Q: The target is a ComF family protein from Gammaproteobacteria: MVCGVCLQHPPAFDAVCCPYLFKGPITQIIHNIKHSTKVKGLREIESQLIHLLAQHDFDAIIPLPYHWLKLLRRGHSPTHTISRHLAKQLQVPIIHGLKRSKATQSQQGLDKPQRQRNMRKAFAPTGQSPSLKGLNLLLVDDVLTTGATAHAAALELKRLGAKSVILGCLARTPLS

The starting design is a 63-residue minibinder: QELIEKFKEFMEELKDATLEEFKEKLKDYDPDIQKFFKEMEEENGDLDEDTLKEMKEAADKLQ

Structure prediction before any mutation:
């Protein structure tokens, strides 16, 4: 299933595995994950995500990269924390294959179509990552909202030769 | 919060440092700062001149 925005331009990710809607008690658990690596309830949410993911085969996990300022403010990367647990349970390696590209620093005044075009360059390969050609990848985010960031990341992974990109997240915002 | 204060101190001490001097000083600096930069490079790629400049400019604005 893709979000409403992605229906006009199919997302680069091939599927979404997401066990919860981002509402009710789930919002508090995920809020706590953004500020700590040890959060009550996280393992149960991850267990449900793992159940969905078990129907697919993955060669590696790609955490969605966090900008350094967010990392500084939170003291950790939620996507890396989630990815470590998933990697252990699924027995697949983590590849830090993406970085945030500086070419996406916003220019004031861009409208939404121009922002979406600029988001195509939001990510670049890291210089030290192994080849992604032909791999089945699990892209990890904590919450799926519009999907724009995940789309941009998946697009870059596909440009690098990935065979498939499945998005795994803990929760997504409800569609209206 | 304590990490942000340590980060601001580090940026101020090395305000005029080159990237090489910055990386050399980092080897002996506070372990929390070392961990932050290690995790940052894992997530964002090796520290480069442009990123260091951004960090120095942002440091005075952090709370």
């Amino acid at each position: 299933m893709v979000c409403g925005v992605c229906l006009q331009h199919p997302p680069a990710f091939d599927a979404v595995c997401c066990p919860y809607l981002f509402k009710g008690p789930i919002t508090q658990i995920i809020h706590n994950i953004k500020h700590s690596t040890k959060v009550k309830g996280l393992r149960e949410i991850e267990s449900q995500l793992i159940h969905l993911l078990a129907q697919h085969d993955f060669d590696a996990i790609i955490p969605l990269p966090y900008h350094w300022l967010k990392l500084l403010r939170r003291g950790h990367s939620p996507t890396h924390t989630i990815s470590r647990h998933l990697a252990k349970q699924l027995q697949v390696p983590i590849i830090h294959g993406l970085k945030r590209s500086k070419a996406t620093q916003s220019q004031q005044g861009l409208d939404k179509p121009q922002r979406q075009r600029n988001m195509r360059k939001a990510f670049a390969p890291t210089g030290q990552s192994p080849s992604l050609k032909g791999l089945n990848l699990l892209l990890v985010d904590d919450v799926l909202t519009t999907g724009a960031t995940a789309h941009a990341a998946a697009l870059e992974l596909k440009r690098l030769g990935a065979k498939s990109v499945i998005l795994g997240c803990l929760a997504r915002t409800p569609l209206s | 919060q304590e990490l942000i204060e340590k980060f601001k101190e580090f940026m101020e001490e090395l305000k005029d440092a080159t990237l090489e001097e910055f990386k050399e000083k980092l080897k002996d600096y506070d372990p929390d700062i070392q961990k932050f930069f290690k995790e940052m490079e894992e997530e964002n790629g090796d520290l480069d001149e442009d990123t260091l400049k951004e960090m120095k400019e942002a440091a005075d604005k952090l709370q």

How does it sit on the target?

A: All structures and binding changes here are computed predictions, not laboratory measurements. The binder gathers around a target helix bearing Trp68, Leu71 and Leu72. Binder Phe36 touches all three, Phe7 touches Trp68 and Leu72, and Leu3 meets Leu72. Binder Met40, Glu54, Met55 and Ala58 also surround Trp68. Among the polar contacts, binder Asn44 hydrogen bonds to the backbone of target Tyr66, while binder Asp48 and Thr51 hold target Lys102.

Q: Would F7Q with T51Y hurt the binder's grip?

A: Yes, predicted binding weakens greatly, and no reliable placement emerges. Glutamine removes the ring lying against target Trp68 and Leu72, while bulky tyrosine replaces the threonine bonded to target Lys102. Either could be responsible. The starting design remains the parent sequence, on which the next substitutions are made.

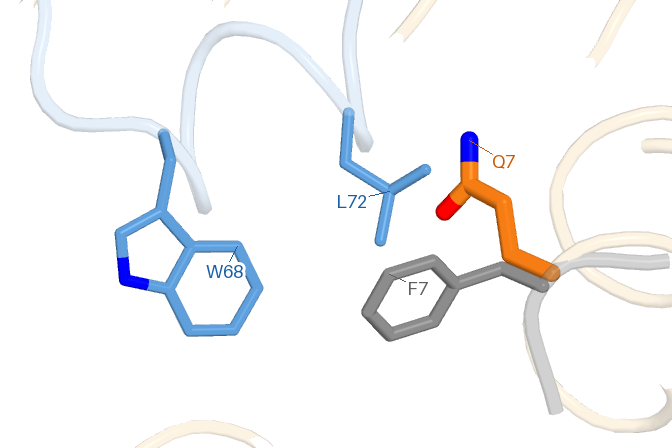
F7Q laid onto the earlier pose near target Trp68 and Leu72, with the old side chain gray, the new one orange and target residues blue. Only one of the repeated predictions is pictured each time, with dashes for its possible hydrogen bonds; the discussion ignores those that don't recur across predictions.

Q: Can F36Y with E42I be regarded as beneficial?

A: Yes, the pair is predicted to help, and both enter the parent sequence. In binder helix 3, Tyr36 still lies against target Leu71 and Leu72, but trades packing on Trp68 for a hydrogen bond to its backbone. Ile42, like the glutamate before it, only grazes the target. Binder Glu43 also gains a backbone bond to target Arg100, although a few contacts elsewhere disappear. The added hydroxyl is a plausible cause, but neither substitution appears alone.

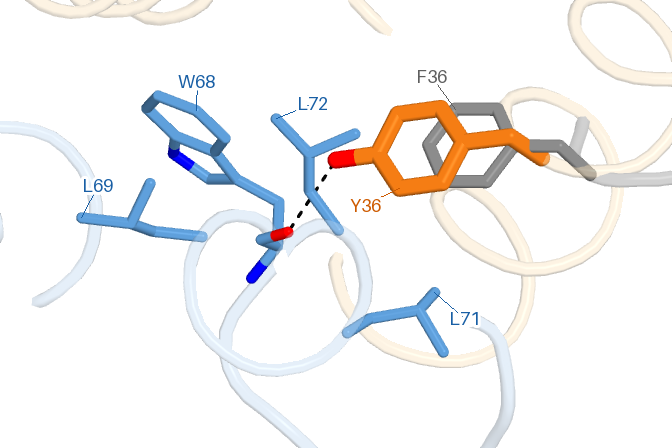
F36Y with target Trp68, Leu69, Leu71 and Leu72.

Q: What outcome would you anticipate from Q1G with M55Y?

A: A steep decline in predicted binding, with no dependable pose. Binder Gln1 has no lasting target contact, whereas Met55 in helix 4 rests against target Trp68. A rigid tyrosine may fit poorly where flexible methionine sits, though glycine could contribute.

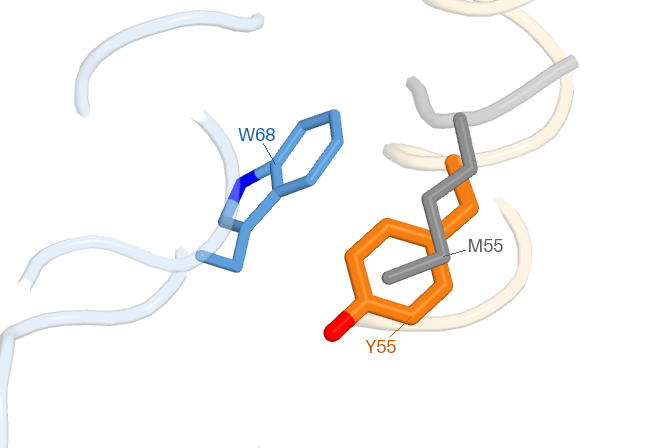
M55Y beside target Trp68.

Q: How does Q1Y with N44D fare against the parent sequence?

A: It fares far worse in the prediction. Binder position 1 still has no steady partner. Asn44 bonds to the backbones of target Tyr66 and Trp68; aspartate keeps the Trp68 bond and adds bonds to Gln105, but loses Tyr66 and the packing against His67. Its side chain cannot donate a hydrogen bond as asparagine's does, which may be the problem.

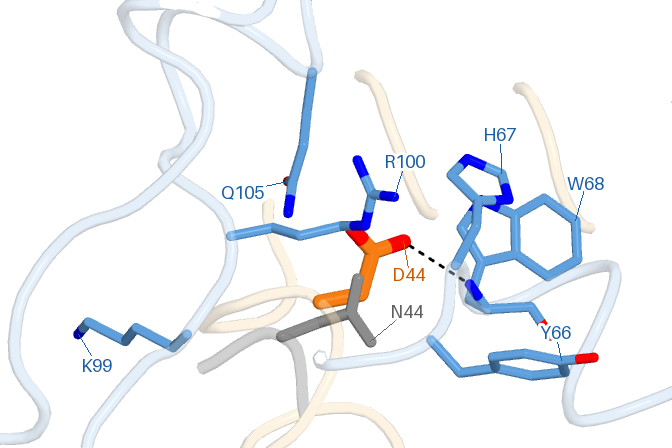
N44D among target Tyr66, His67, Trp68, Arg100 and Gln105.

Q: Does T51W with M55F bring about stronger binding?

A: No, modelled binding weakens sharply. Binder position 51 gives up a hydrogen bond to target Gln105 and instead leans on Trp68 and Lys102, while position 55 still touches Trp68. Two new rings may crowd that tryptophan without repaying the lost bond.

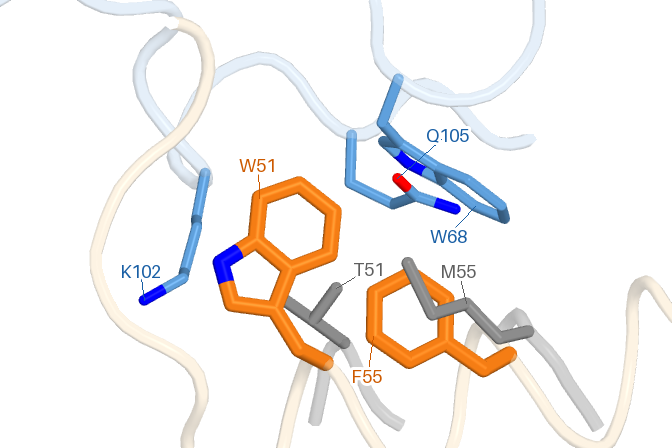
T51W and M55F with target Trp68, Lys102 and Gln105.

Q: Does E39W with N44M improve binding, or is it a liability?

A: It's a large predicted liability. Binder position 39 goes from skimming target Leu71 to covering Leu71, Ser77 and His80. However, Met44 loses both of asparagine's bonds to the target backbone, and binder Glu43 loses its bond to target Arg100. Extra nonpolar contact seems a poor substitute for these links.

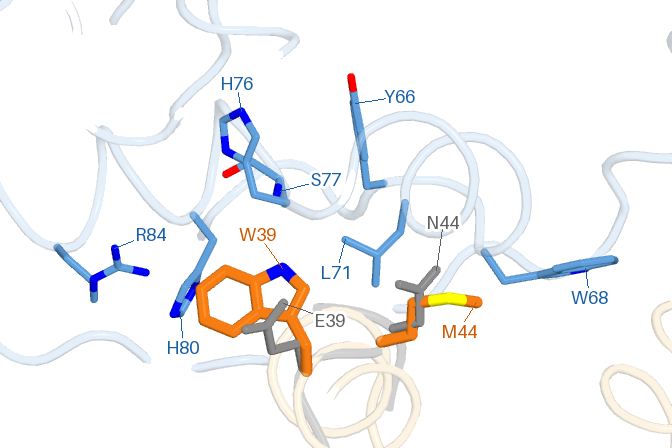
N44M and E39W, with the old binder laid onto the new pose, near target Tyr66, Trp68, Leu71, Ser77 and His80.

Q: Would D48N with E54L hurt the grip?

A: No, predicted binding holds about steady, and the parent sequence stays. Neutral Asn48 in the binder's loop loses the salt bridge to target Lys102, while Leu54 settles against Trp68, which glutamate only brushes. These effects may cancel, or both may be small.

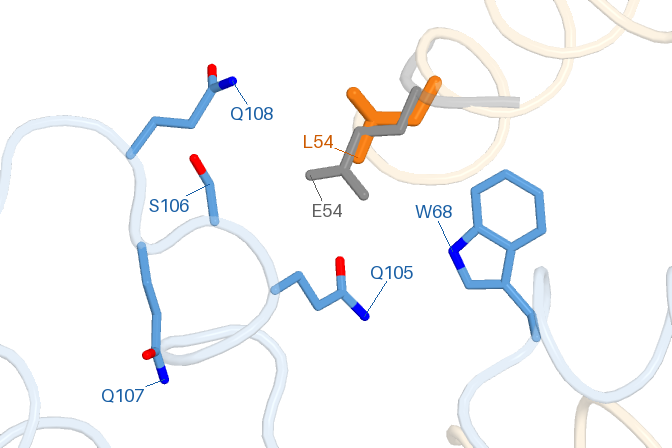
E54L near target Trp68, Gln105 and Ser106.

Q: Can N44Q with D46H be considered beneficial?

A: No, it is predicted to be detrimental. Binder Gln44 keeps the bond to target Tyr66 and reaches Lys99, but leaves His67 and Trp68, and the neighboring backbone link to target Arg100 goes. Binder position 46 remains peripheral. Glutamine has the same amide on a longer stem, so reach may matter as well as chemistry.

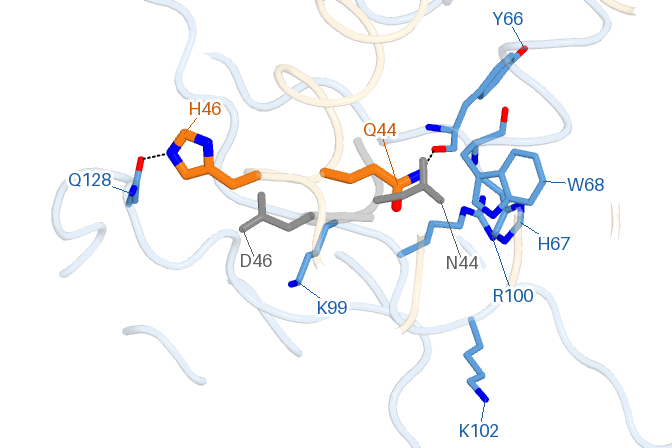
N44Q and D46H with target Tyr66, Trp68, Lys99, Lys102 and Gln128.

Q: What would you anticipate from M55F alone?

A: A decline in predicted binding. Both side chains touch target Trp68, and binder Glu54 even gains a bond to it, so the contacts don't explain the loss. The drop is smaller than with T51W included, suggesting that the tryptophan carries its own cost in that pair.

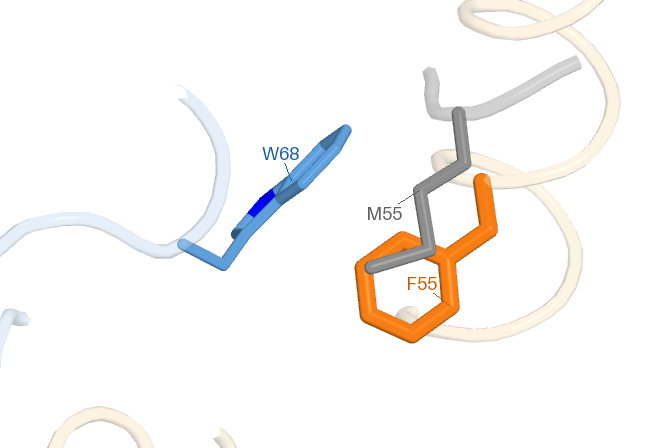
M55F beside target Trp68.

Q: How does F7V fare?

A: It is predicted to fare worse. Valine in binder helix 1 still meets target Leu72, but its short, branched side chain probably covers less of that nonpolar surface than phenylalanine does.

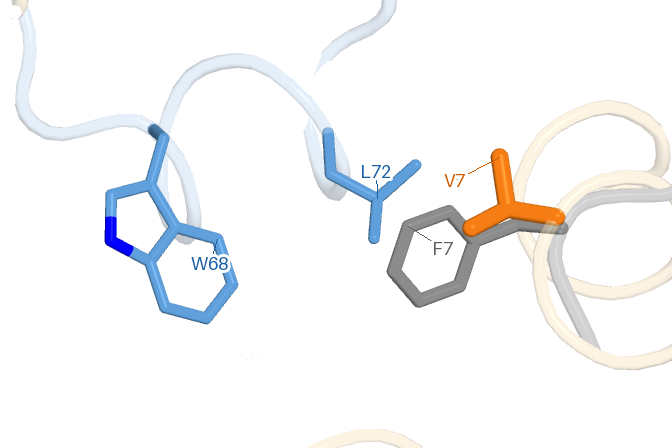
F7V near target Trp68 and Leu72.

Q: Does E43F with E54H bring about stronger binding?

A: Yes, stronger binding is predicted, and both join the parent sequence. Binder position 43 gives up hydrogen bonds to target Tyr66 and Ser77, but keeps its backbone link to Arg100 and extends its packing from Pro65 and Tyr66 to Pro63, His80 and His96. That patch of rings plausibly suits phenylalanine. Binder His54 also comes to rest on target Ser106, and binder Glu39 engages Leu71 and His80, so the credit may be shared.

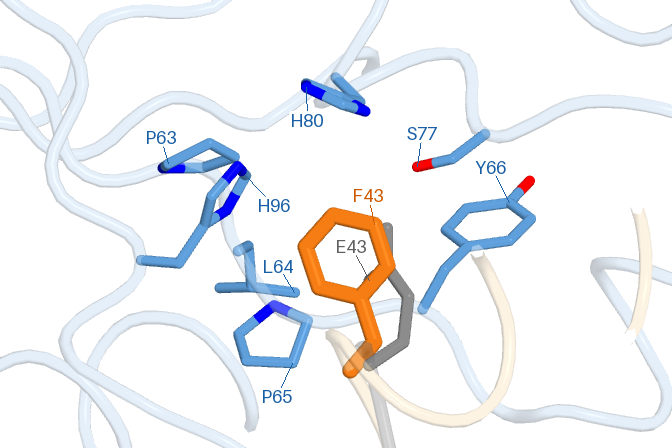
E43F among target Pro63, Pro65, Tyr66, His80 and His96.

Q: Is F7L with N44D an improvement or a liability?

A: A severe predicted liability, leaving no trustworthy pose. The binder loses both its ring against target Leu72 and its amide facing the Tyr66 and Trp68 backbones. This echoes earlier setbacks at both positions without separating them.

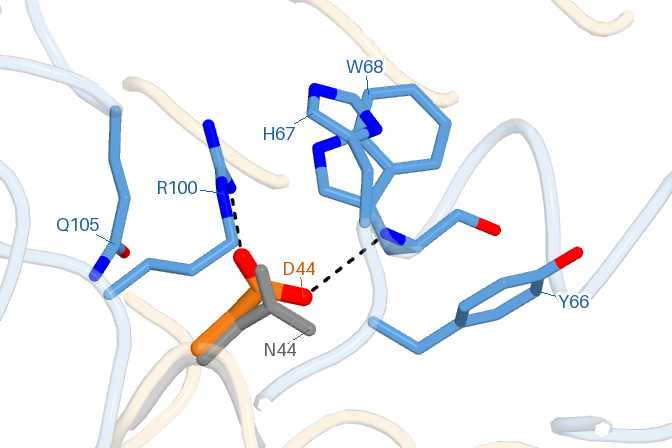
N44D with target Tyr66, His67, Trp68, Arg100 and Gln105.

Q: Would E39T with A58D hurt the grip?

A: Yes, it is expected to weaken binding. The shorter Thr39 keeps target Leu71 but loses the bond to His80, and binder Phe43 slips off His80 and His96. Binder Asp58 largely loses alanine's contact with target Trp68, perhaps because a charge is costly to bury there.

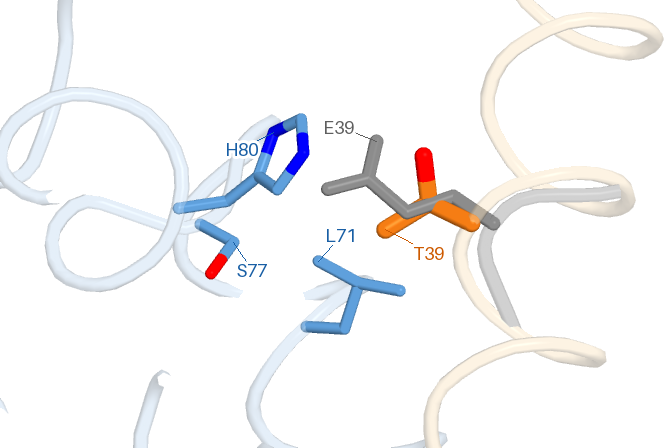
E39T near target Leu71, Ser77 and His80.

Q: Can F7H with D46L be regarded as beneficial?

A: No, it is highly detrimental in the prediction, and the binder's placement becomes uncertain. Binder Asp46 hardly reaches target Lys102, so suspicion falls on putting a more polar ring against target Leu72, though leucine might also disturb the binder's loop.

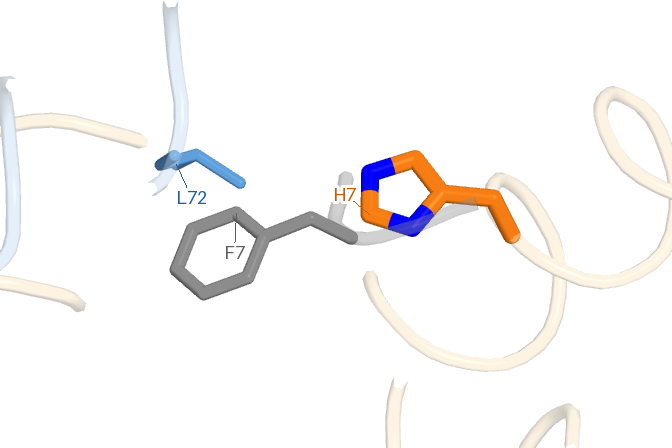
F7H laid onto the earlier pose beside target Leu72.

Q: What would you anticipate from E2T?

A: An improvement in predicted binding, and it is carried forward. Neither residue at binder position 2 holds a steady target contact, and binder Ile4 loses its contact with target Arg73. The contacts do not account for this gain.

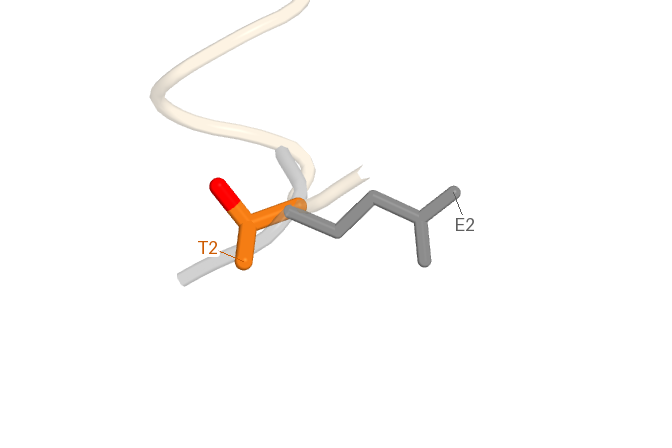
E2T, with no target residue close enough to be drawn.

Q: How does Y36A fare against the parent sequence?

A: Far worse, according to the prediction. Alanine loses the bond to the target's Trp68 backbone and the contact with Leu72, and scarcely reaches Leu71. Binder Asn44 loses its Trp68 bond too. New contacts elsewhere do not compensate, suggesting that Tyr36 both covers the leucines and steadies the surrounding interface.

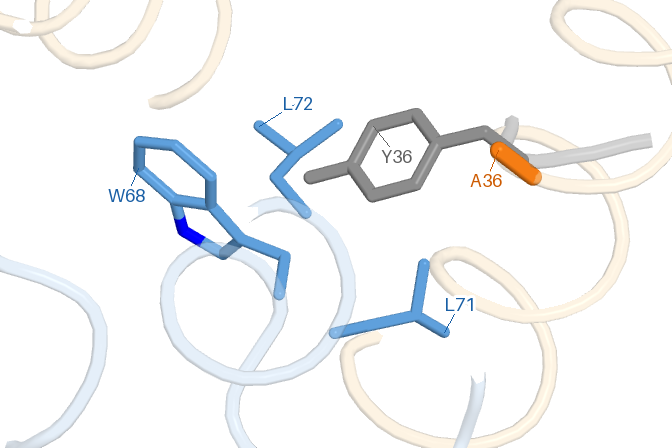
Y36A with target Trp68, Leu71 and Leu72.

Q: Does Y36I with F43Q bring about stronger binding?

A: No, computed binding weakens. Binder Ile36 touches target Leu71 and Gly75 but loses Leu72 and the Trp68 bond. Binder Gln43 gains hydrogen bonds to target Tyr66, Ser77 and His80 while leaving Pro63 and His96. The new polar links apparently cannot make up for the two rings and for contacts lost by binder Glu39 and Thr51.

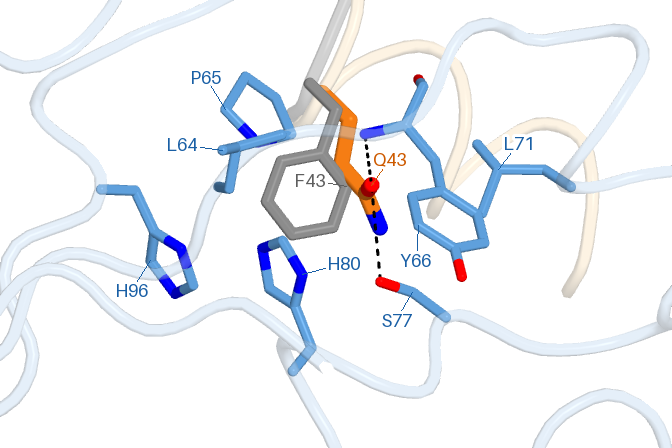
F43Q among target Pro65, Tyr66, Leu71, Ser77, His80 and His96.

Q: Does F7Y with N44F improve binding, or is it a liability?

A: It's a major predicted liability, with no convincing pose. Phenylalanine's side chain cannot reproduce Asn44's bonds to the target backbone, and Tyr7 adds a hydroxyl near target Leu72. Either could contribute.

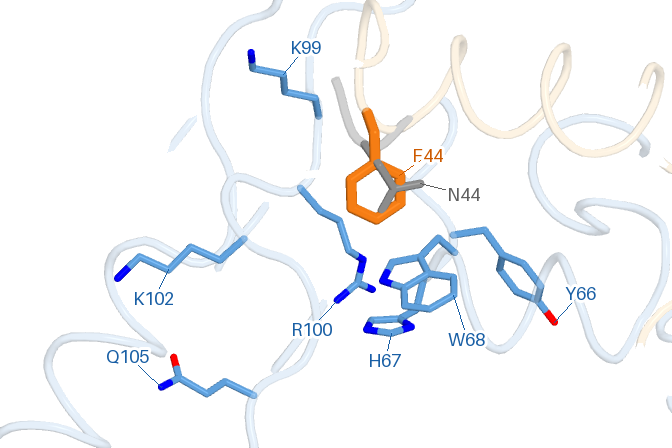
N44F with target Tyr66, His67, Trp68 and Gln105.

Q: Which design comes out best overall?

A: The one carrying E2T, F36Y, E42I, E43F and E54H, predicted to bind far better than the start: QTLIEKFKEFMEELKDATLEEFKEKLKDYDPDIQKYFKEMEIFNGDLDEDTLKHMKEAADKLQ

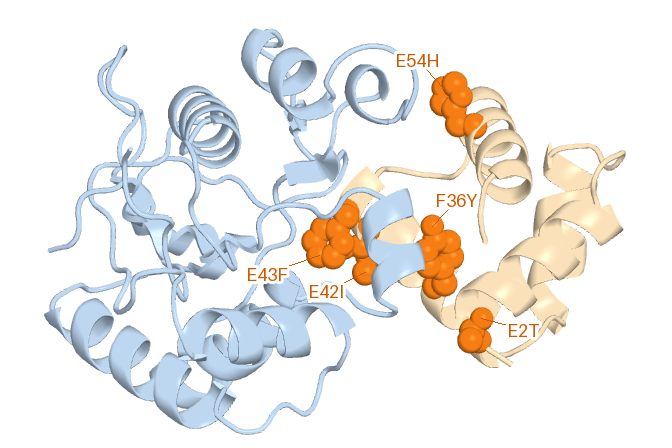
The final complex, with the target pale blue, the binder pale orange and side chains that differ from the start as orange spheres.

Q: What does this target want from a binder?

A: The predictions favor a helix 3 that combines aromatic packing with hydrogen bonds to the target backbone. Binder Tyr36 covers target Leu71 and Leu72 and bonds to Trp68, binder Phe43 fills the proline and histidine patch, and the short amide of binder Asn44 bonds to Tyr66 and Trp68. Binder Glu39 and Ile42 support them at target His80 and His96.

Around that helix, they favor binder Phe7 against target Leu72, with Met40, His54, flexible Met55 and small Ala58 around target Trp68, and polar Thr51 reaching Lys102 and Gln105. They disfavor shrinking binder position 7 or 36 and putting a ring at 51 or 55. Every design replacing Asn44 also falls behind, although each carries a second substitution, so the predictions argue against trading its backbone bonds for bulk.